Student: The target is a bacterial Rrf2 family transcriptional regulator.

Target sequence: MGLSSRVKYALLALLELASHPASAPPLTIGEITGRQAIPDRYLEQILTSLRRGGIVQSQRGSRGGYTLAREAWQVTLLEIVVLVDGDRKETESNETPTIERDIVREIWEQASGQAQAVLGRYTLQNLVQKRDARKQKNPMYYI

Starting binder sequence: MSERERVLRELISRRLVEAFVELLRELEAQGKREEVVQAVANMRASLAYYLGIDFTKEDFERLKKRLRKMSLEEIVRLYLEFIEEARRRLAQ

Backbone model:
């Protein structure tokens, strides 16, 4: 499990959604891509996956767009990765086990588990908080 | 398999659970107790969602207050109890 472009774009889109005031109209795809430079083709697919997973919801009409379906404090980064990339994962192939294959698999699984643990540690709210903290330390006129 | 079940299976996987316990111990050893508390509370909130268990923001804050009073060993035991409960419910 690594940080694919698809996961990167999903996290960026969700950070925009999580930072968006609940009182404001839902964000359109164009607004999300304008803020984070996400290719449209990726964003549509990503939002479909996240909607199926219950992370975002969509609204139709001239003022339609996307909002979070769950509060940001509830949504871990790990869930996002599983939803966006995890549906293409397969069990290991039918290859005959060897000592060498077992050793490589074990190391890879350990590295993957550590990455997953880190991703399960953070929520969208944690990302919003980190973004807000960095903005206060580095204001635009800051030289 | 449903998307919710797929995520739940990842959250309770042996690989993640073992790595998460190691992460908690590492954070504690670094003096980062509040990060231990936050990590466990986040995982409980996520597990509750996928299990359909009612877990409000107030429950989340109460859990954090409770965790702050516990030793690391007690915190790890509680996390593993959350995992075992989830495994039992998934088996049904």
């Amino acid at each position: 499990m690594g940080l694919s472009s698809r996961v990167k774009y999903a996290l960026l889109a969700l950070l925009e959604l999580a930072s968006h005031p609940a009182s404001a109209p839902p964000l359109t795809i164009g607004e999300i891509t304008g803020r984070q430079a996400i290719p449209d083709r990726y964003l549509e697919q990503i939002l479909t996956s996240l909607r199926r997973g219950g992370i975002v919801q969509s609204q139709r009409g001239s003022r339609g767009g996307y909002t979070l379906a769950r509060e940001a404090w509830q949504v871990t980064l790990l869930e996002i990765v599983v939803l966006v990339d995890g549906d293409r994962k397969e069990t290991e192939s039918n290859e005959t086990p060897t000592i060498e294959r077992d050793i490589v698999r074990e190391i890879w699984e350990q590295a993957s588990g550590q990455a997953q643990a880190v991703l399960g540690r953070y929520t969208l709210q944690n990302l919003v908080q980190k973004r807000d903290a960095r903005k206060q330390k580095n204001p635009m006129y800051y030289i | 398999m449903s998307e919710r079940e797929r995520v739940l299976r990842e959250l309770i996987s042996r690989r993640l659970v073992e790595a998460f316990v190691e992460l908690l111990r590492e954070l504690e050893a670094q003096g980062k107790r509040e990060e231990v508390v936050q990590a466990v509370a986040n995982m409980r909130a996520s597990l509750a969602y996928y299990l359909g268990i009612d877990f409000t923001k107030e429950d989340f804050e109460r859990l954090k207050k409770r965790l702050r009073k516990m030793s690391l060993e007690e915190i790890v035991r509680l996390y593993l109890e959350f995992i075992e409960e989830a495994r039992r419910r998934l088996a049904q």

Tutor: Every structure and binding outcome here is a computed prediction, with no experimental measurement behind it.

Student: The first round puts lysine in place of the binder's Phe20, a helix 2 residue resting against target Ala117. True or false: this variant is predicted to bind less tightly than the starting design.

Tutor: False; predicted binding is roughly equal, so the starting sequence remains our working design. Lysine still meets Ala117, and its long carbon stem may stand in for the ring.

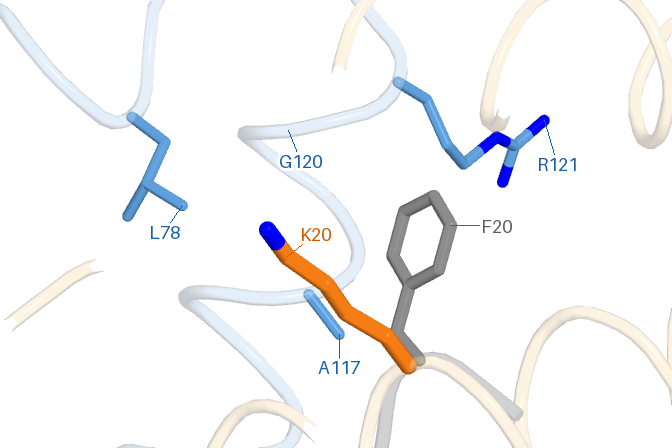
Lysine in place of Phe20 near target Ala117 and Arg121, with the old side chain gray, the new one orange and target residues blue. Dashes in these pictures mark polar contacts in a single prediction; only those that persist from model to model count as bonds in the text.

Student: Next come phenylalanine in place of Arg6, aspartate in place of Val7 and tyrosine in place of Phe60. In helix 1, Arg6 hydrogen-bonds to the target backbone at Val82 and Gly86, while Val7 touches target Glu79, Val82 and Leu83. Phe60, in helix 4, meets target Trp73. Is this likely to hurt?

Tutor: No, the predicted interaction stays about the same, and the changes are dropped. Asp7 loses touch with the target, but Phe6 takes over the patch Val7 covered, perhaps compensating. Tyr60 stays against Trp73.

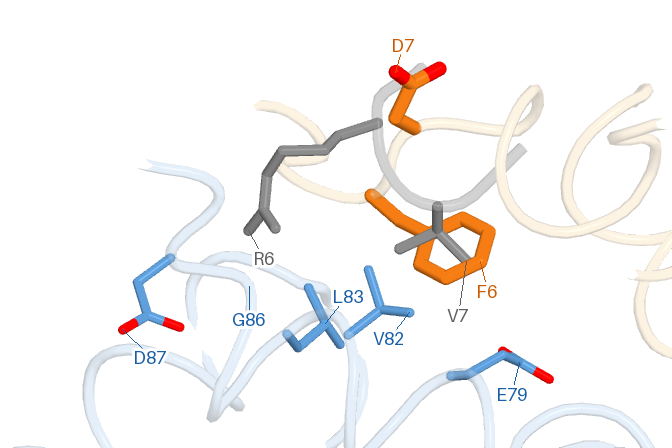
Phenylalanine in place of Arg6 and aspartate in place of Val7, near target Glu79, Val82 and Leu83.

Student: Glu10, in helix 1, touches target Val82 and hydrogen-bonds to target Gln116. Is valine in place of Glu10 predicted to strengthen or weaken binding?

Tutor: It is predicted to strengthen it, and Val10 enters the working design. The hydrogen bond goes, but valine reaches target Leu78 as well as Val82, and binder Arg15 gains a salt bridge to target Glu109. That greasy patch probably suits a nonpolar side chain better than a charge that must shed water.

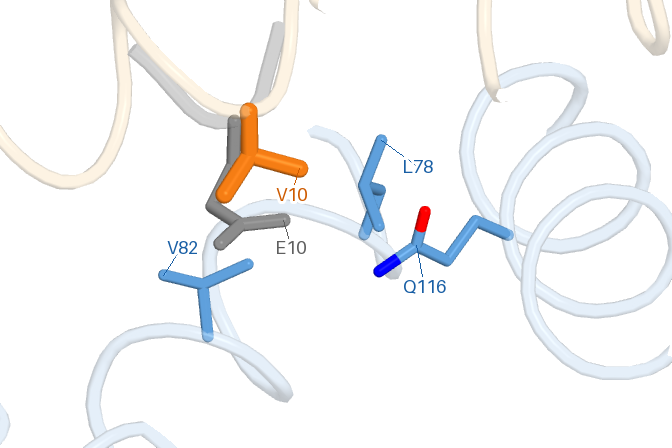
Valine in place of Glu10, near target Leu78, Val82 and Gln116.

Student: Now take asparagine in place of Glu22, and tryptophan in place of both Asn42 and Ala45. Glu22 grazes target Gln114. In helix 3, Asn42 hydrogen-bonds to the backbone of target Arg121 and touches Thr123, while Ala45 meets target Trp73. What happens to affinity?

Tutor: Predicted affinity falls sharply, so we discard these. Asn22 makes no lasting contact, Trp42 keeps Thr123 but loses the hydrogen bond, and Trp45 reaches target Trp73 and Gln74. Binder Phe20, Ala39 and Met43 all lose contacts. The bulky rings may wedge the surfaces apart, though no single change can be blamed.

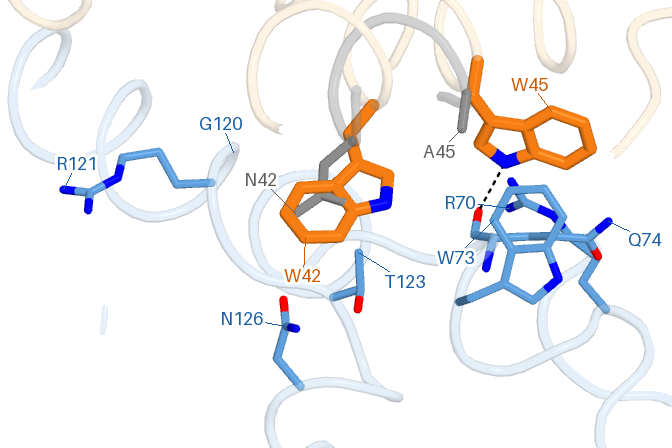
Tryptophan in place of Asn42 and Ala45, near target Trp73, Gln74, Arg121 and Thr123.

Student: Tyr50, in helix 3, hydrogen-bonds to target Arg70 and Glu79. True or false: with lysine in place of Tyr50, predicted binding is less tight than in the working design.

Tutor: True, it is less tight in the model, and Tyr50 stays. Lysine forms a salt bridge with Glu79 but brings positive charge close to Arg70, and binder Ser46 loses its hydrogen bond to Glu79. Repulsion plausibly outweighs the new pairing.

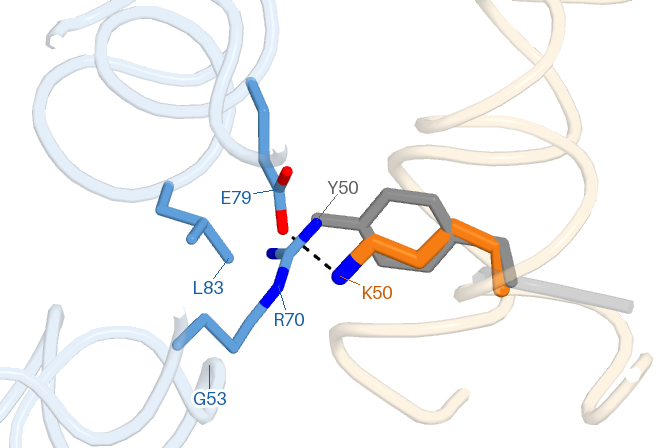
Lysine in place of Tyr50, near target Arg70 and Glu79.

Student: Consider leucine in place of both Phe20 and Lys57, with asparagine in place of Tyr49. Phe20 touches target Ala117, Lys57 in helix 4 touches target Trp73, and Tyr49 in helix 3 touches target Arg70. Would that harm the interaction?

Tutor: No, it is expected to stay much the same, and we keep none of them. Each replacement holds its partner, and Asn49 adds a hydrogen bond to Arg70. These contacts seem achievable with quite different side chains.

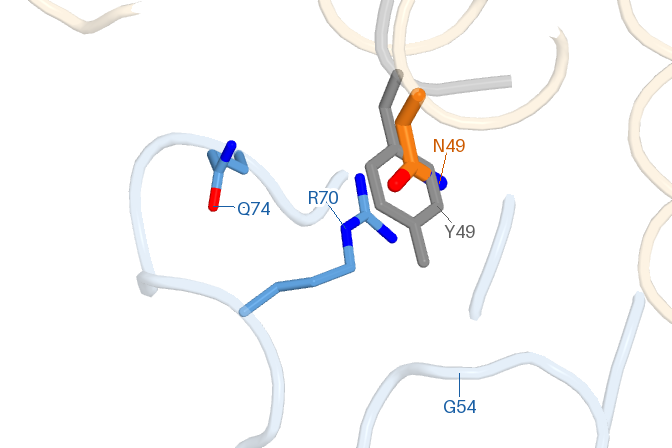
Asparagine in place of Tyr49, near target Arg70 and Gln74.

Student: Ala19, in helix 2, lies against target Gly113 and Gln114. Does serine in place of Ala19 strengthen or weaken predicted binding?

Tutor: Neither; predicted binding holds level, so alanine remains. Serine touches the same residues, and is probably small enough to let the helices stay close.

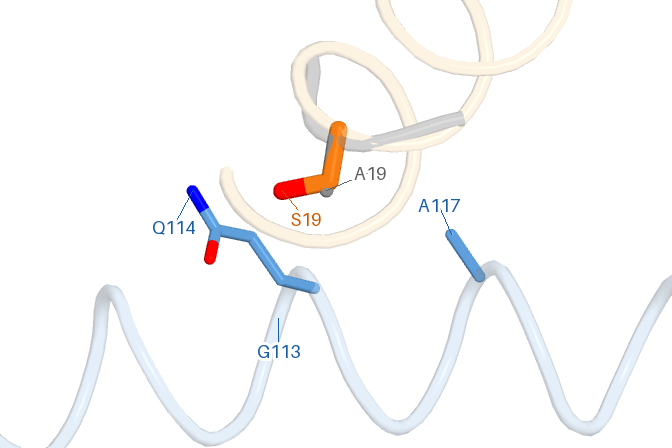
Serine in place of Ala19, near target Gly113 and Gln114.

Student: This round has leucine in place of both Glu3 and Glu22, and glutamate in place of Arg15. Glu3, in helix 1, touches target Leu83. In helix 2, Glu22 skims target Gln114 and Arg15 forms its salt bridge with target Glu109. What does that do to affinity?

Tutor: It leaves computed affinity about where it was, and the changes are set aside. Leu3 touches target Arg52 and Leu83, Leu22 has no stable partner, and Glu15 puts negative charge beside Glu109. Either the salt bridge matters little or another change offsets its loss.

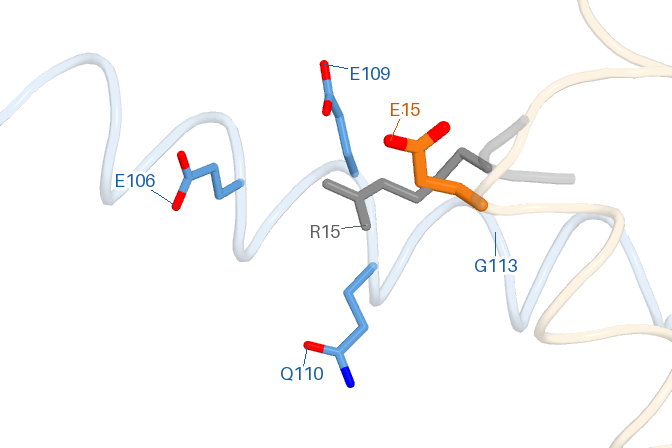
Glutamate in place of Arg15, near target Glu109 and Gly113.

Student: Next are histidine in place of Tyr49, valine in place of Tyr50 and tryptophan in place of Phe60. Tyr49 touches target Arg70, Tyr50 bonds to target Arg70 and Glu79, and Phe60 meets target Trp73. True or false: modelled binding becomes less tight.

Tutor: False; modelled binding is about equal, and the working design stands. His49 hydrogen-bonds to Arg70, Trp60 stays on Trp73, and Val50 no longer holds the target. Tyr50's bonds therefore look dispensable in this combination, which supports charge as lysine's problem there.

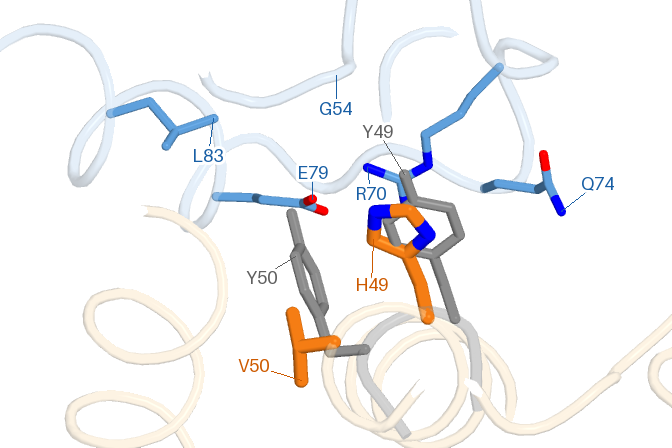
Histidine in place of Tyr49 and valine in place of Tyr50, near target Arg70 and Glu79.

Student: Ala45 sits against target Trp73. Is serine in place of Ala45 likely to hurt?

Tutor: No, the prediction hardly moves, and we retain alanine. Serine only brushes target Trp73 and Gln74, suggesting that alanine's snugger contact contributes little.

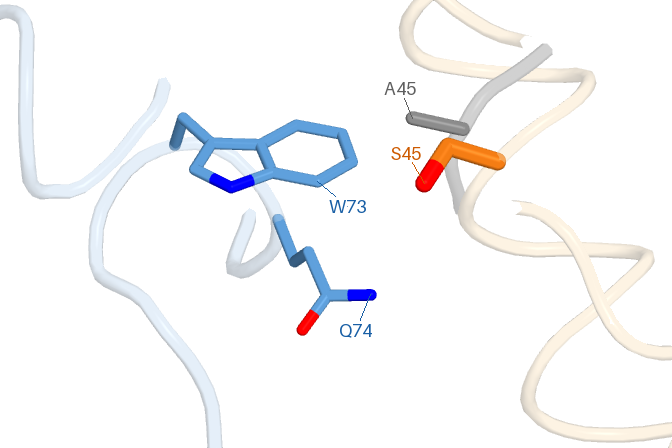
Serine in place of Ala45, near target Trp73 and Gln74.

Student: Leu16, in helix 2, nestles against target Gln116 and Ala117. Should tryptophan in place of Leu16 strengthen or weaken binding?

Tutor: It is predicted to weaken it greatly, so leucine stays. Tryptophan adds contacts with target Leu78 and Gly120, but binder Val10 loses Leu78 and binder Phe20 loses target Ala117. The ring is probably too large, gaining contacts by displacing its neighbours.

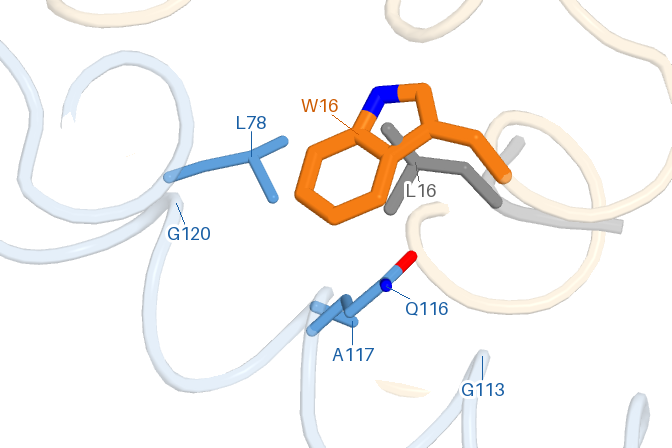
Tryptophan in place of Leu16, near target Leu78, Gln116, Ala117 and Gly120.

Student: Ala39, in helix 3, touches target Arg121. How does glutamate in place of Ala39 affect affinity?

Tutor: It reduces predicted affinity and is not kept. Glutamate forms a salt bridge with Arg121 and a hydrogen bond to its backbone, yet binder Val7 loses target Glu79 and Val82. Fitting a charge here may cost too much in lost water or shift the binder; the local contacts alone don't explain the drop.

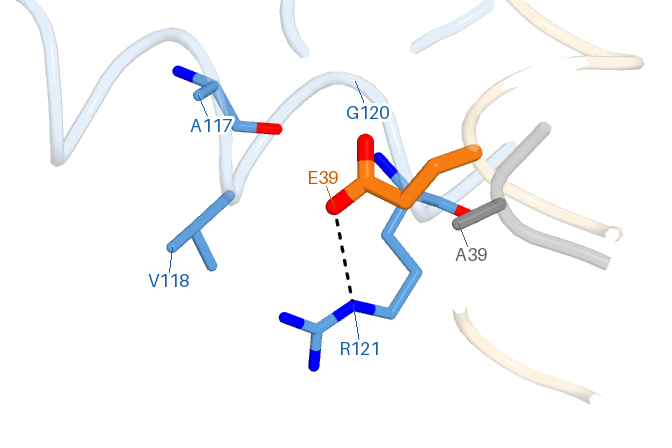
Glutamate in place of Ala39, near target Gly120 and Arg121.

Student: Asn42 bonds to the backbone of target Arg121 and touches target Thr123. True or false: isoleucine in place of Asn42 loosens predicted binding.

Tutor: False; it is predicted to bind about as well, and asparagine remains. Isoleucine keeps Thr123 without the hydrogen bond. Losing that bond alone thus seems unlikely to explain the fall with the paired tryptophans.

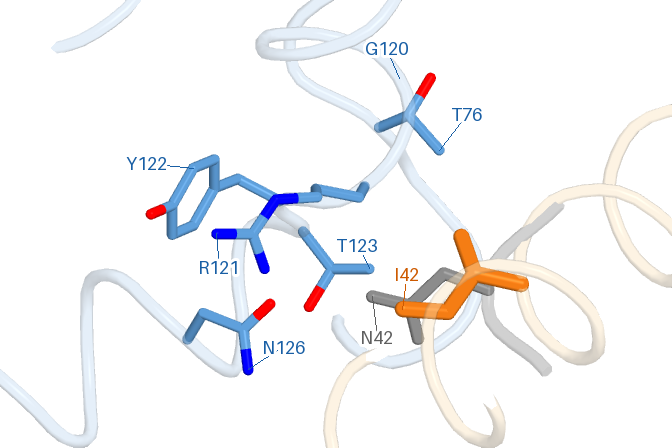
Isoleucine in place of Asn42, near target Arg121 and Thr123.

Student: Back at Leu16, against target Gln116 and Ala117, would valine in its place damage the interaction?

Tutor: No, the modelled interaction is essentially unchanged, and we stay with leucine. Valine keeps Gln116 and gives up Ala117. This site apparently tolerates a smaller side chain much better than a larger one.

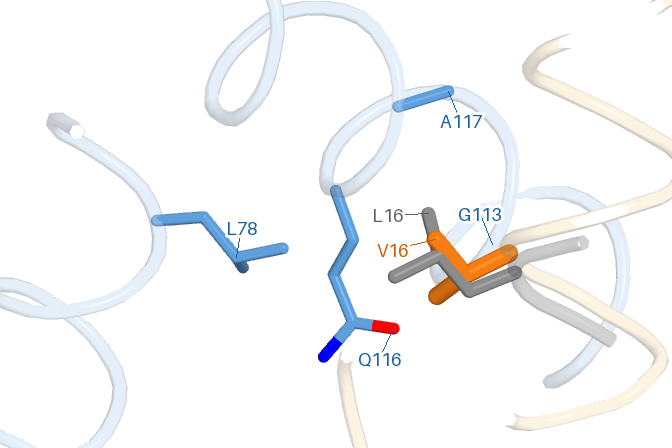
Valine in place of Leu16, near target Gln116 and Ala117.

Student: Gln38, in helix 3, makes only glancing contact with target Asn126. Is asparagine in place of Gln38 expected to strengthen or weaken binding?

Tutor: Neither; expected binding is similar, so glutamine stays. The shorter amide falls out of reach of the target, but there was probably little to lose.

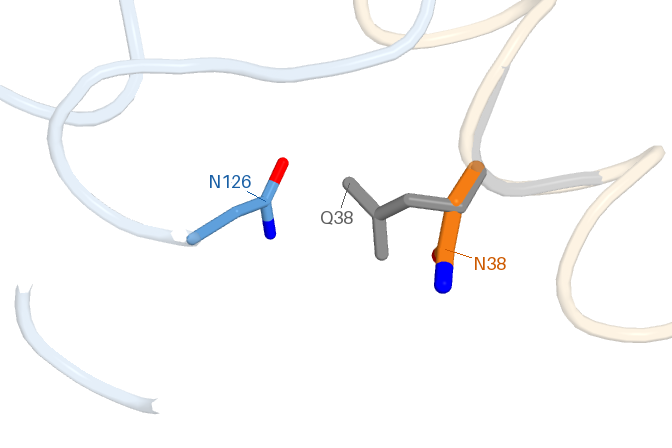
Asparagine in place of Gln38, near target Asn126.

Student: Now take glycine in place of Leu27, leucine in place of Ala39 and tyrosine in place of Phe60. Leu27, in helix 2, and Ala39 both touch target Arg121, and Phe60 touches target Trp73. What becomes of affinity?

Tutor: Predicted affinity is left about the same, and nothing carries forward. Gly27 loses contact, Leu39 covers target Gly120 and Arg121, and Tyr60 keeps Trp73. Leu39 may compensate for Gly27, and its fit hints that size alone was not glutamate's problem at position 39.

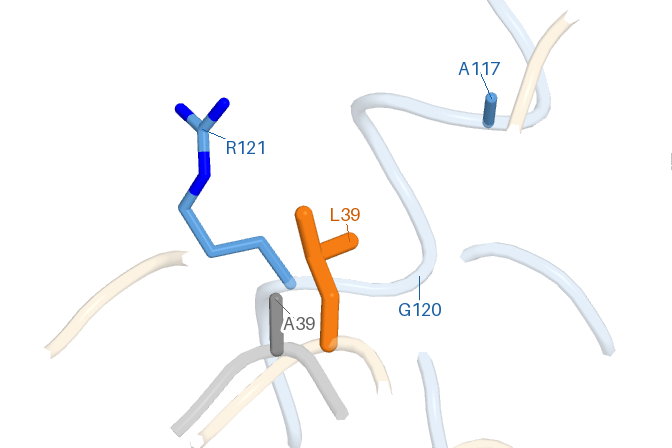
Leucine in place of Ala39, near target Gly120 and Arg121.

Student: Then come aspartate in place of Glu3, alanine in place of Glu28 and tyrosine in place of Phe60. Glu3 touches target Leu83, Glu28 in helix 2 has no regular partner on the target, and Phe60 meets target Trp73. True or false: this variant is predicted to bind less tightly.

Tutor: False; it is predicted to bind more tightly, and all three join the working design. Asp3 keeps Leu83 and gains a salt bridge with target Arg52. Ala28 stays clear of the target, and Tyr60 keeps Trp73. The salt bridge is a plausible cause, but no variant separates these changes.

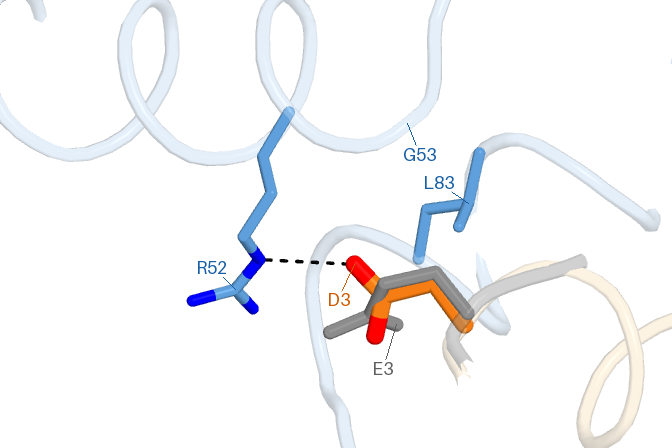
Aspartate in place of Glu3, near target Arg52 and Leu83.

Student: Consider asparagine in place of Asp3, histidine in place of Gln38 and glutamine in place of Asn42. Asp3 pairs with target Arg52, Gln38 brushes target Asn126, and Asn42 hydrogen-bonds to target Asn126 and the Arg121 backbone. Is this likely to hurt?

Tutor: Yes, the prediction is weaker binding, so we leave these out. Asn3 keeps target Leu83 but loses the salt bridge, and His38 only skims the target. Gln42 touches target Thr76 and Thr123 without asparagine's hydrogen bonds. The result fits a useful charge at position 3, though the other changes could contribute.

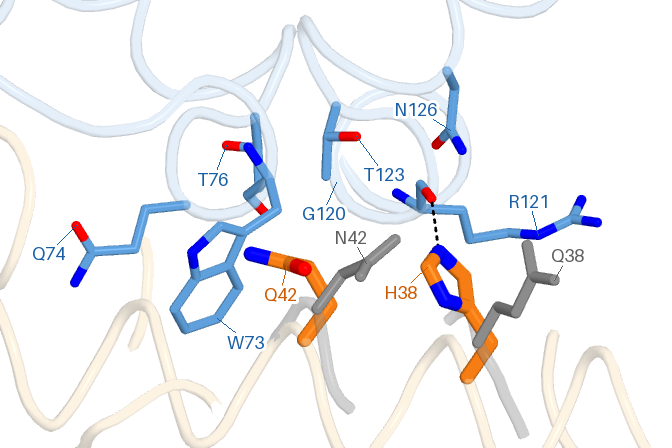
Glutamine in place of Asn42 and histidine in place of Gln38, near target Thr76, Arg121, Thr123 and Asn126.

Student: Which design comes out best overall?

Tutor: The working design, carrying Asp3, Val10, Ala28 and Tyr60. It is predicted to bind far better than the start, with a confidently modelled interface.

Final sequence: MSDRERVLRVLISRRLVEAFVELLRELAAQGKREEVVQAVANMRASLAYYLGIDFTKEDYERLKKRLRKMSLEEIVRLYLEFIEEARRRLAQ

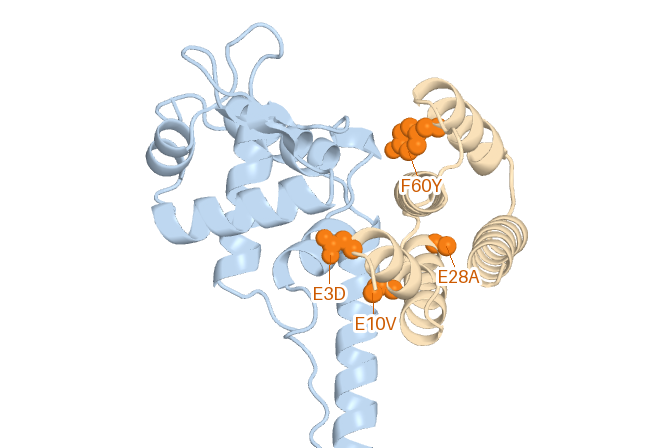
The final complex, with the target pale blue, the binder pale orange and side chains that differ from the start as orange spheres.

Student: So what does this target want from a binder?

Tutor: The predictions favor nonpolar side chains at binder positions 7 and 10, covering target Leu78, Val82 and Leu83. Valine at 10 is the one gain traced to a single change. Aspartate at 3, facing target Arg52, is favored with less certainty.

Along the target helix from Gly113 to Arg121, they favor a modest hydrophobic residue at binder position 16, a small one at 19 and an uncharged one at 39. Binder Leu23, Leu27, Asn42 and Met43 extend that contact. Tyrosines at 49 and 50 meet target Arg70 and Glu79, and an aromatic ring at 60 meets target Trp73, with some freedom of choice at each.

The predictions argue against tryptophan at binder position 16, paired tryptophans at 42 and 45, lysine at 50 and glutamate at 39. The last two both form salt bridges and still lower predicted affinity, so judge each new contact together with its neighbouring charges and whatever it displaces.